Substitutions in a minibinder against the bacterial PTS cellobiose transporter subunit IIA

Target sequence: MDMEMIVMKLVVSAGNARSTAIEALRAAKNGEFDLAEEQMEDADRTILEAHEIQTEMIQNELNGNKVEVGLLMVHAQDHLMNAMTVMDLCKEMIDILRKNMVS

Starting minibinder: NAEEMFLRAIDVKDYLVDNGMSLDEKIEAAKEALKEEEKAANEEEDGEDKEDLKIFPRSLRILIEVLKEQQ

Here is the predicted structure of the unmutated complex.
Amino acid sequence: MDMEMIVMKLVVSAGNARSTAIEALRAAKNGEFDLAEEQMEDADRTILEAHEIQTEMIQNELNGNKVEVGLLMVHAQDHLMNAMTVMDLCKEMIDILRKNMVS
Amino acid sequence: NAEEMFLRAIDVKDYLVDNGMSLDEKIEAAKEALKEEEKAANEEEDGEDKEDLKIFPRSLRILIEVLKEQQ
């Protein structure tokens, strides 16, 4: 798998996870907390896909196929960190909404 | 340069995500963007920069491949 494919897969997975987390927050705002929980679980699974790609890269390096870290890979990591930060915030906001709206 | 054209393809992905498209809609929109960019790249008569202009369509093909793997 070449570097451009790896970077694109990481960026797409990060973007999908971020978008799904925002949808979960929107569902919670509408009082749909079961849907919000399901969507946050989907976002968690999507981030796991990015981790699986990283695991594949590590296995390739251990097999002697070293991967050079360039600016494109750094950019992909930025997308991953942004998605994880958004997901953390969405989880906290959903918890706040659940406590205030369900009662 | 090659990084700039690849980053343009990432911008297309961000646009598709921000518009709430389904996976099938994202794939079709990316294919339409690819068709238009390939037509523009083939119409460029300046041979000096023509290979750089092909990087963006190639990056869009990579995006489409990644999206199809999620189907």
């Amino acid at each position: 798998m070449d570097m451009e494919m790896i970077v694109m897969k990481l960026v797409v997975s990060a973007g999908n996870a971020r978008s799904t987390a925002i949808e979960a927050l929107r569902a919670a705002k509408n009082g749909e907390f079961d849907l919000a929980e399901e969507q946050m679980e989907d976002a968690d699974r999507t981030i796991l896909e990015a981790h699986e790609i990283q695991t594949e890269m590590i296995q390739n390096e251990l097999n002697g196929n070293k991967v050079e870290v360039g600016l494109l890979m750094v950019h992909a990591q930025d997308h991953l960190m942004n998605a994880m930060t958004v997901m953390d915030l969405c989880k906290e906001m959903i918890d706040i909404l659940r406590k205030n709206m369900v009662s | 340069n090659a990084e700039e054209m690849f980053l343009r393809a990432i911008d297309v992905k961000d646009y598709l995500v921000d518009n709430g498209m389904s996976l099938d809609e994202k794939i079709e929109a990316a294919k339409e963007a690819l068709k238009e960019e390939e037509k523009a790249a083939n119409e460029e008569e300046d041979g000096e920069d023509k290979e750089d202009l092909k990087i963006f369509p190639r990056s869009l093909r990579i995006l489409i491949e990644v999206l199809k793997e999620q189907q």

All structures and binding outcomes described here came from computation, and none was measured.

Trial 1. Ala9Gly/Leu67Val underperformed the starting design in silico and was dropped. Ala9, in the binder's first helix, had grazed the target's Met8, and Leu67, in the third, had grazed its Val12. The variant could not be placed reliably on the target. Both replacements are smaller and less favorable to helices, which may have mattered more than those marginal contacts.

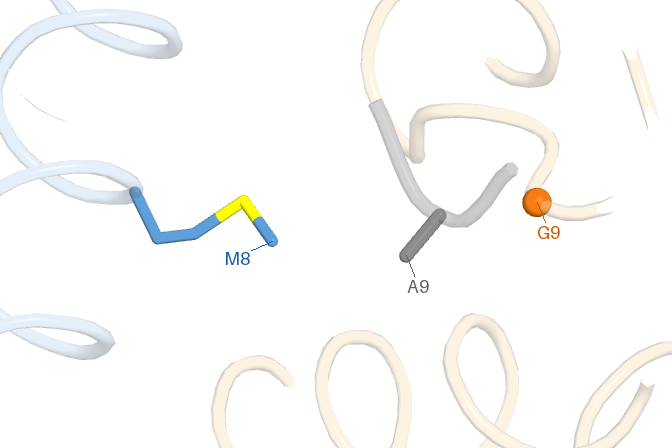
Ala9Gly overlaid on the earlier pose near target Met8, with the old side chain gray, the new one orange and target residues blue. Each close-up shows one of several predicted models, with close polar atoms joined by dashes; a bond that most other predictions lack is treated as absent in the text.

Trial 2. Lys26Phe/Leu63Val was a poorer predicted binder and was discarded. Lys26, in the second helix, had just reached the target's Asn16, while Leu63, in the third, had rested against its Met8. No dependable binding mode emerged. Valine may have been too short to cover the methionine, or phenylalanine ill suited to a polar neighbor.

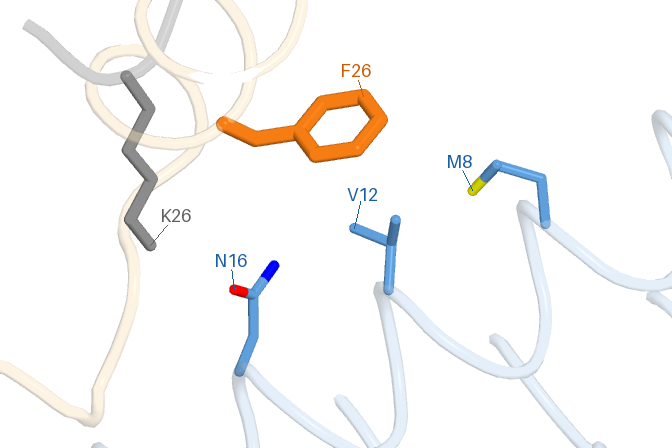
Lys26Phe overlaid on the earlier pose, with target Met8, Val12 and Asn16.

Trial 3. With Leu63Lys/Glu69Asp the modelled interface deteriorated, so the starting design remained. The pair put a charge where Leu63 had met the target's nonpolar Met8 and shortened the third-helix acid that had formed a salt bridge with its Lys9. Either could explain why the variant's position was uncertain.

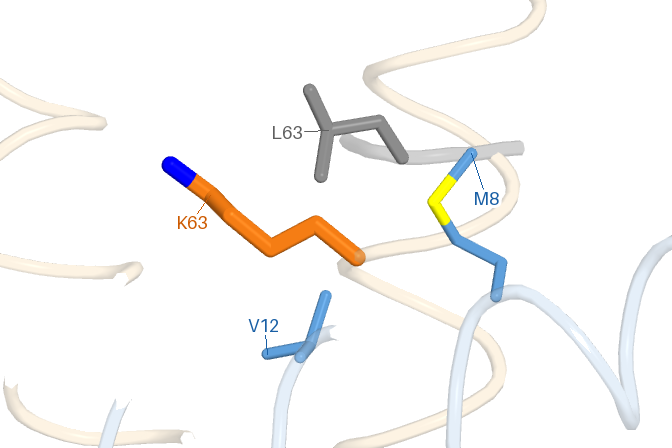
Leu63Lys overlaid on the earlier pose, with target Met8 and Val12.

Trial 4. Asp18Ser/Leu63Ile was predicted to destabilize the complex and was not kept. Serine removed the first-helix charge that had paired with the target's Arg18, and no trustworthy pose was found. Isoleucine retained leucine's size and hydrophobicity but branches nearer the backbone, so it may have fitted the target's Met8 less well.

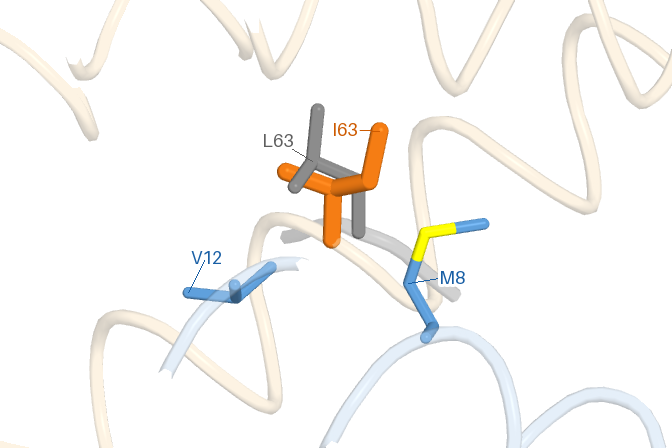
Leu63Ile with target Met8 and Val12.

Trial 5. Lys26Arg performed about the same in silico, and the starting design was retained. Arginine formed a hydrogen bond with the target's Asn16, which lysine had only brushed. An exposed hydrogen bond competes with water, which may explain the lack of gain.

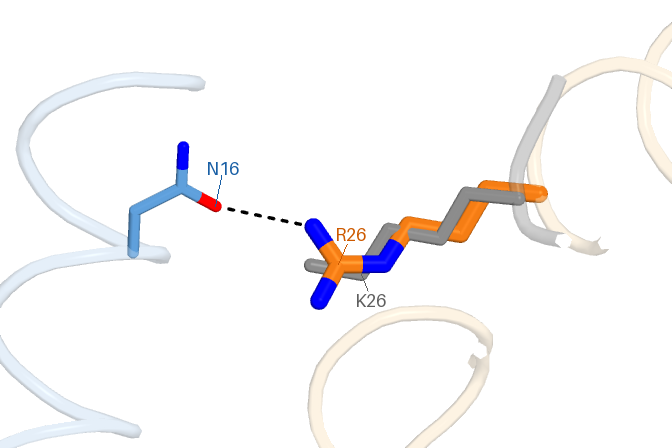
Lys26Arg with target Asn16.

Trial 6. Arg58Tyr/Leu67Ile underperformed in silico and was set aside. Arg58, in the third helix, had formed a salt bridge with the target's Glu4, which neutral tyrosine cannot do. Isoleucine again placed a branch near the backbone at position 67, beside the target's Val12. The variant lacked a credible pose, and the two effects could not be separated.

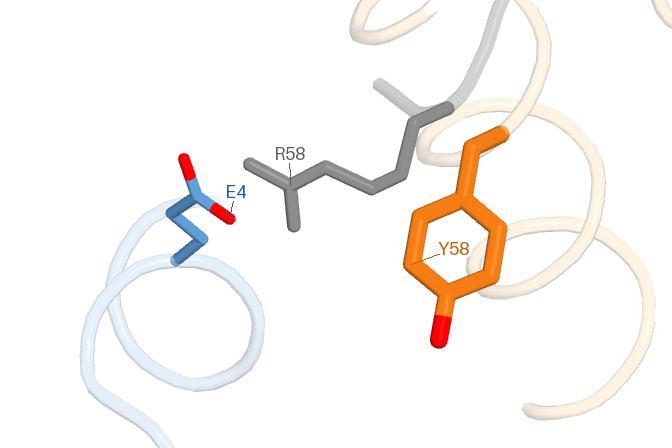
Arg58Tyr overlaid on the earlier pose, with target Glu4.

Trial 7. With Phe6Met/Ile55Ala the modelled interface improved, and the variant became the best design so far. Phe6, in the first helix, had lain against the target's Glu4, Val7, Met8 and Leu72. Methionine kept these contacts except Val7, and the binder's Ile10 gained contact with the target's His75. A flexible side chain may have let the helix settle more closely. Neither residue at position 55 touched the target consistently, although an indirect contribution remained possible.

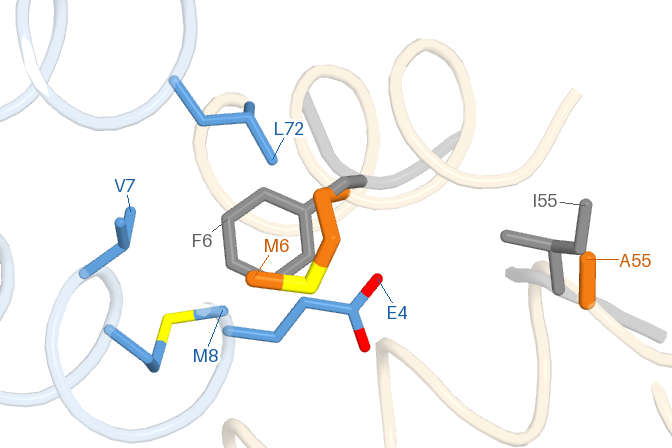
Phe6Met/Ile55Ala with target Glu4, Val7, Met8 and Leu72.

Trial 8. Met6Phe/Gln70Met gave a poorer predicted binder than the best design so far and was dropped. Phenylalanine regained the target's Val7, but the binder's Glu3 lost contact with target Leu72. Near the end of the third helix, Met70 exchanged glutamine's hydrogen bond to the target's Asn16 for packing against its Val12, Ser13 and Asn16. The result was consistent with a preference for Met6, though the lost hydrogen bond could also have contributed.

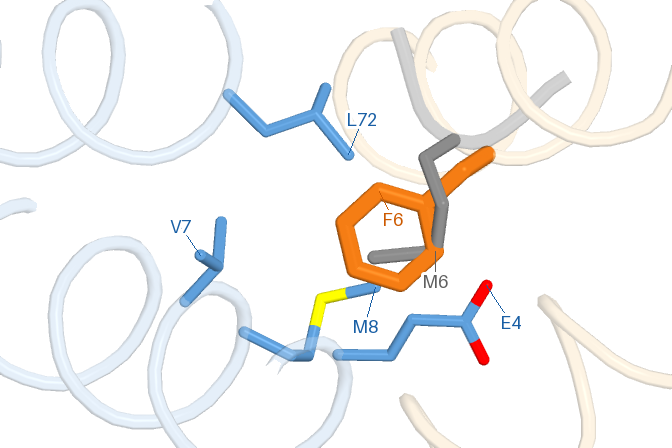
Met6Phe with target Glu4, Val7, Met8 and Leu72.

Trial 9. Ile10Leu/Glu69Thr underperformed by a wide margin in silico and was discarded. Ile10, in the first helix, had nestled among the target's Met8, Val11 and His75, where even an isomer might fit badly. Threonine abolished the charge that had paired Glu69 with the target's Lys9. No reliable arrangement of the complex remained to show which change mattered more.

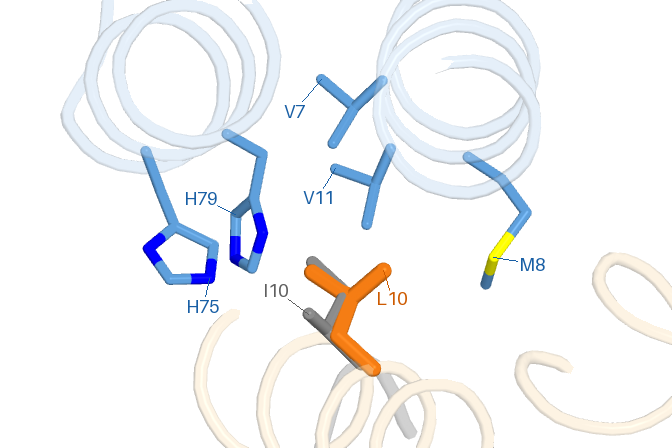
Ile10Leu with target Val7, Met8, Val11, His75 and His79.

Trial 10. Leu7Phe/Lys26Gln outperformed the best design so far in silico and replaced it. In the first helix, Phe7 kept leucine's contacts with the target's Leu72 and His75 and also reached its Leu71. Gln26 gave up a hydrogen bond to the target's Asn16 that Lys26 had made in the preceding model. The binder's Lys13 now bonded to Asn16 and left the target's Val11, while the binder's Asp14 gained packing and a hydrogen bond with target His79. Broader nonpolar coverage by the ring was a plausible cause, but neither substitution was tested alone.

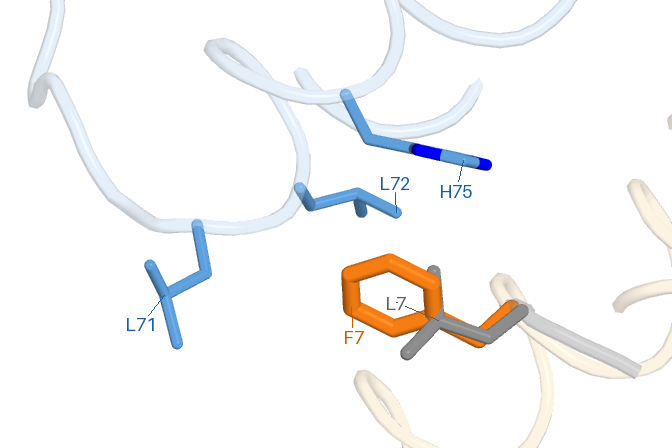
Leu7Phe with target Leu71, Leu72 and His75.

Trial 11. Leu63Asn/Gln70Lys was predicted to destabilize the complex severely and was not adopted. Asparagine put a short polar group where leucine had covered the target's Met8. Gln70 had touched the target's Val12 and hydrogen-bonded to its Asn16 and Glu49, and lysine, which can only donate hydrogen bonds, might not have reproduced that arrangement. The variant could not be docked with any certainty.

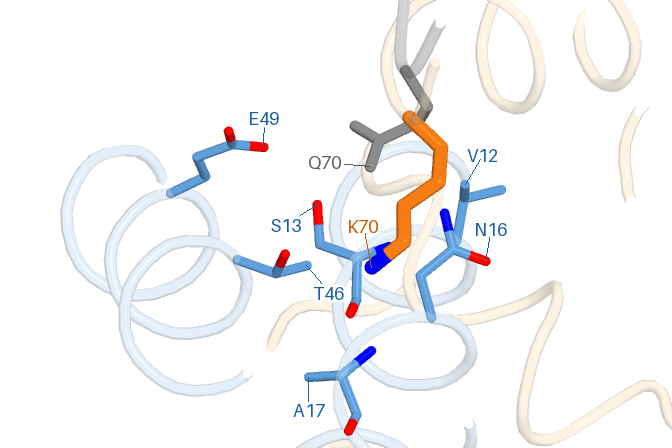
Gln70Lys overlaid on the earlier pose, with target residues including Val12, Ser13, Asn16 and Glu49.

Trial 12. The modelled interface deteriorated sharply with Ile62Trp/Leu63Glu, which was also dropped. Ile62, in the third helix, had fitted against the target's Glu4, Met5 and Met8, with Leu63 also on Met8. No convincing pose survived. Tryptophan may have crowded this patch, and glutamate would have brought a charge against a nonpolar surface.

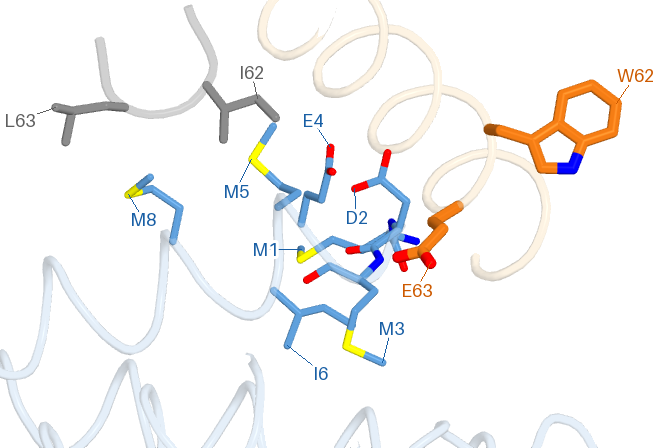
Ile62Trp/Leu63Glu overlaid on the earlier pose, with target residues including Glu4, Met5 and Met8.

Trial 13. Lys13Phe was a far better predicted binder and became the best design so far. Lys13, in the first helix, had touched the target's Val12 and hydrogen-bonded to its Asn16. Phenylalanine spread over the target's Val11, Val12, Gly15 and Asn16, while the binder's Gln26 took up a hydrogen bond to Asn16. This lone substitution accounted for the gain. Glycine has no side chain, so Gly15 probably left a hollow beside the valines that a flat ring could fill.

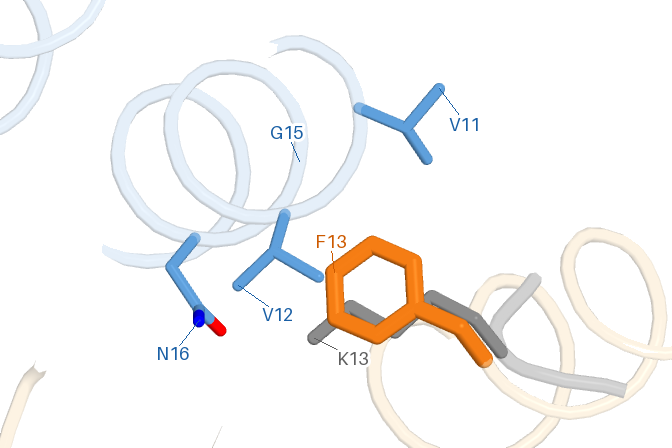
Lys13Phe with target Val11, Val12, Gly15 and Asn16.

Trial 14. Arg58Lys/Val66Ala left predicted binding essentially unchanged and was not carried forward. Lys58 only skimmed the target's Glu4, losing arginine's salt bridge. Ala66, in the third helix, still met the target's Met8, Lys9 and Val12, as valine had. The salt bridge seemed dispensable in this design, and position 66 apparently lay close enough for a methyl group to serve.

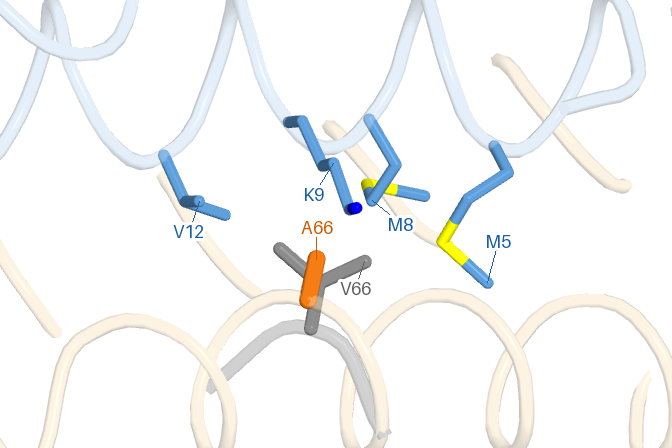
Val66Ala with target Met5, Met8, Lys9 and Val12.

Trial 15. Arg58His/Leu67Arg fell far below the best design so far in silico and was discarded. Histidine replaced the partner of the target's Glu4, arginine replaced a leucine that now lay against its Val12, and the binding mode became uncertain. Since trial 14 had tolerated losing the salt bridge, a charge beside Val12 was the likelier cause, though not an isolated one.

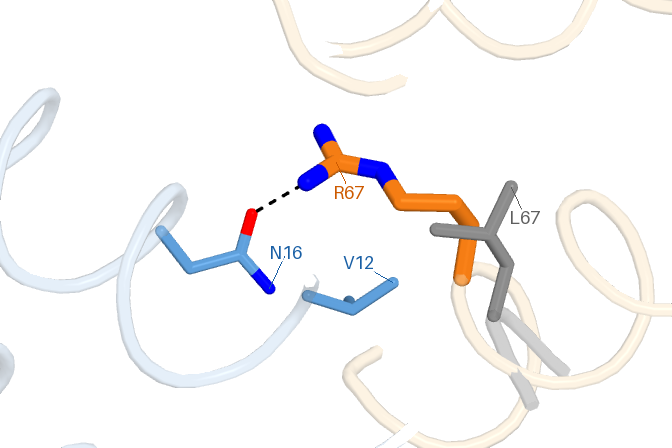
Leu67Arg with target Val12 and Asn16.

Trial 16. Asp18Ser/Glu65Ser made no clear difference to the modelled interface and was not kept. Ser18 lost the salt bridge to the target's Arg18 and found no lasting partner. At position 65, in the third helix, both side chains merely brushed the target's Met5. This tolerance suggested that Leu63Ile had been the costlier change in trial 4, although the surrounding design had since changed.

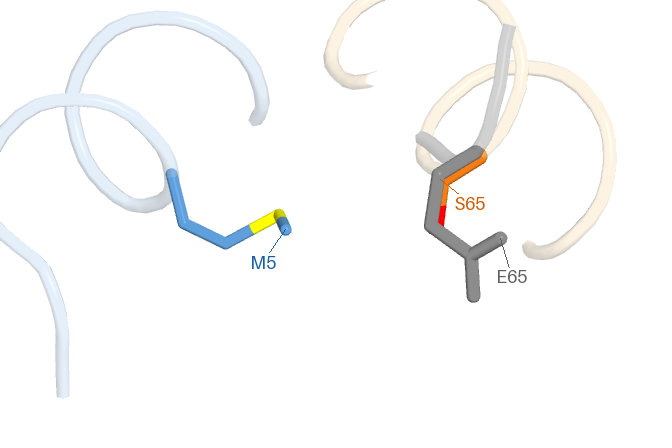
Glu65Ser with target Met5.

Trial 17. Glu65Gln/Gln70Met roughly matched the best design so far in silico and did not replace it. Gln65 made fuller contact with the target's Met5. Met70 leaned on the target's Val12, giving up hydrogen bonds that glutamine had by then formed with its Ser13 and Glu49. Those bonds may have been worth little, or the new packing may have offset their loss. The result pointed tentatively to Met6Phe as the liability in trial 8.

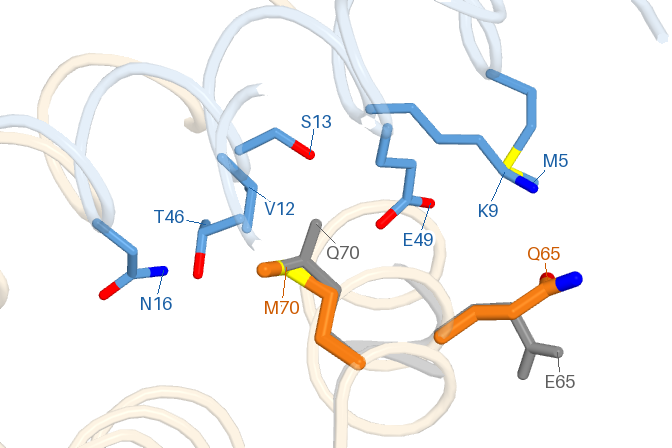
Glu65Gln/Gln70Met with target residues including Met5, Val12, Ser13 and Glu49.

Trial 18. Glu3Ile/Ala9Leu was a much poorer predicted binder and was dropped. Early in the first helix, Ile3 failed to keep glutamate's contact with the target's Leu72. Leu9 pressed against the target's Met8, which alanine had scarcely reached, but the binder's Ile10 lost its own contact with Met8. The added bulk may have displaced the helix, although these contacts did not fully explain so large a decline.

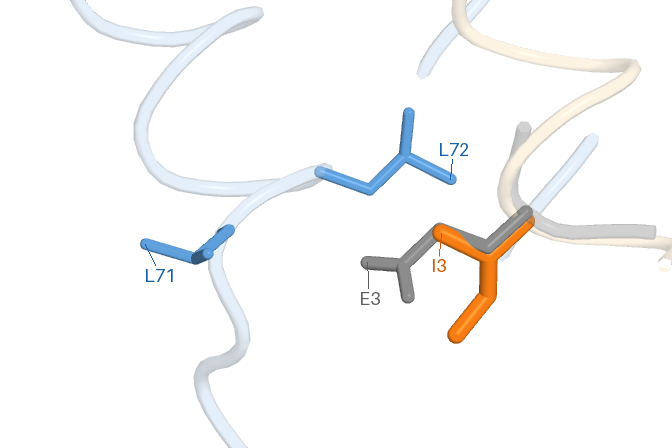
Glu3Ile with target Leu71 and Leu72.

The best design overall came from trial 13. It carried Phe6Met/Leu7Phe/Lys13Phe/Lys26Gln/Ile55Ala, had a confidently modelled interface and was a far better predicted binder than the starting design.

Final minibinder: NAEEMMFRAIDVFDYLVDNGMSLDEQIEAAKEALKEEEKAANEEEDGEDKEDLKAFPRSLRILIEVLKEQQ

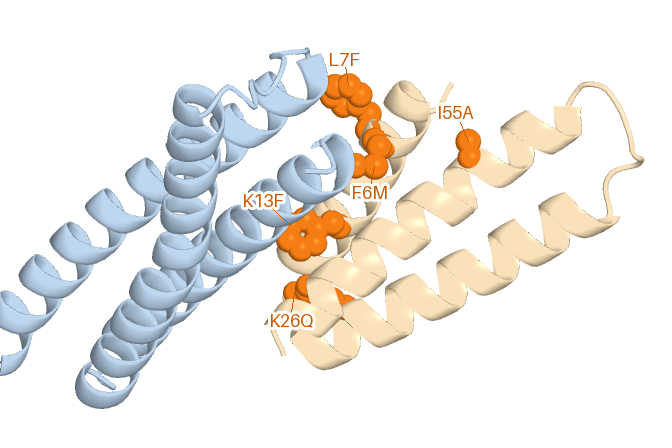
The final complex, with the target pale blue, the binder pale orange and side chains that differ from the start as orange spheres.

The predictions favored nonpolar side chains from the binder's first and third helices, shaped to the target's helical surface. The clearest preference was for phenylalanine at binder position 13, over the target's Val11, Val12, Gly15 and Asn16. With less direct evidence, they favored a flexible Met6 against the target's Met8 and Leu72, an aromatic Phe7 against its Leu71, Leu72 and His75, and retention of the aliphatic Ile10, Ile62, Leu63 and Leu67 around its Met8, Val11 and Val12.

Polar contacts appeared more negotiable. Those made by the binder's Asp18, Arg58 and Gln70 could each be lost in at least one variant without a clear predicted cost. Glu69, opposite the target's Lys9, seemed safer to keep, since both variants that changed it fared worse.

The predictions argued against replacing Leu63 or Leu67, especially with charged or polar residues, and against added bulk at binder positions 9 and 62. Each of these cautions rested on paired substitutions, so none could be assigned to one residue with certainty.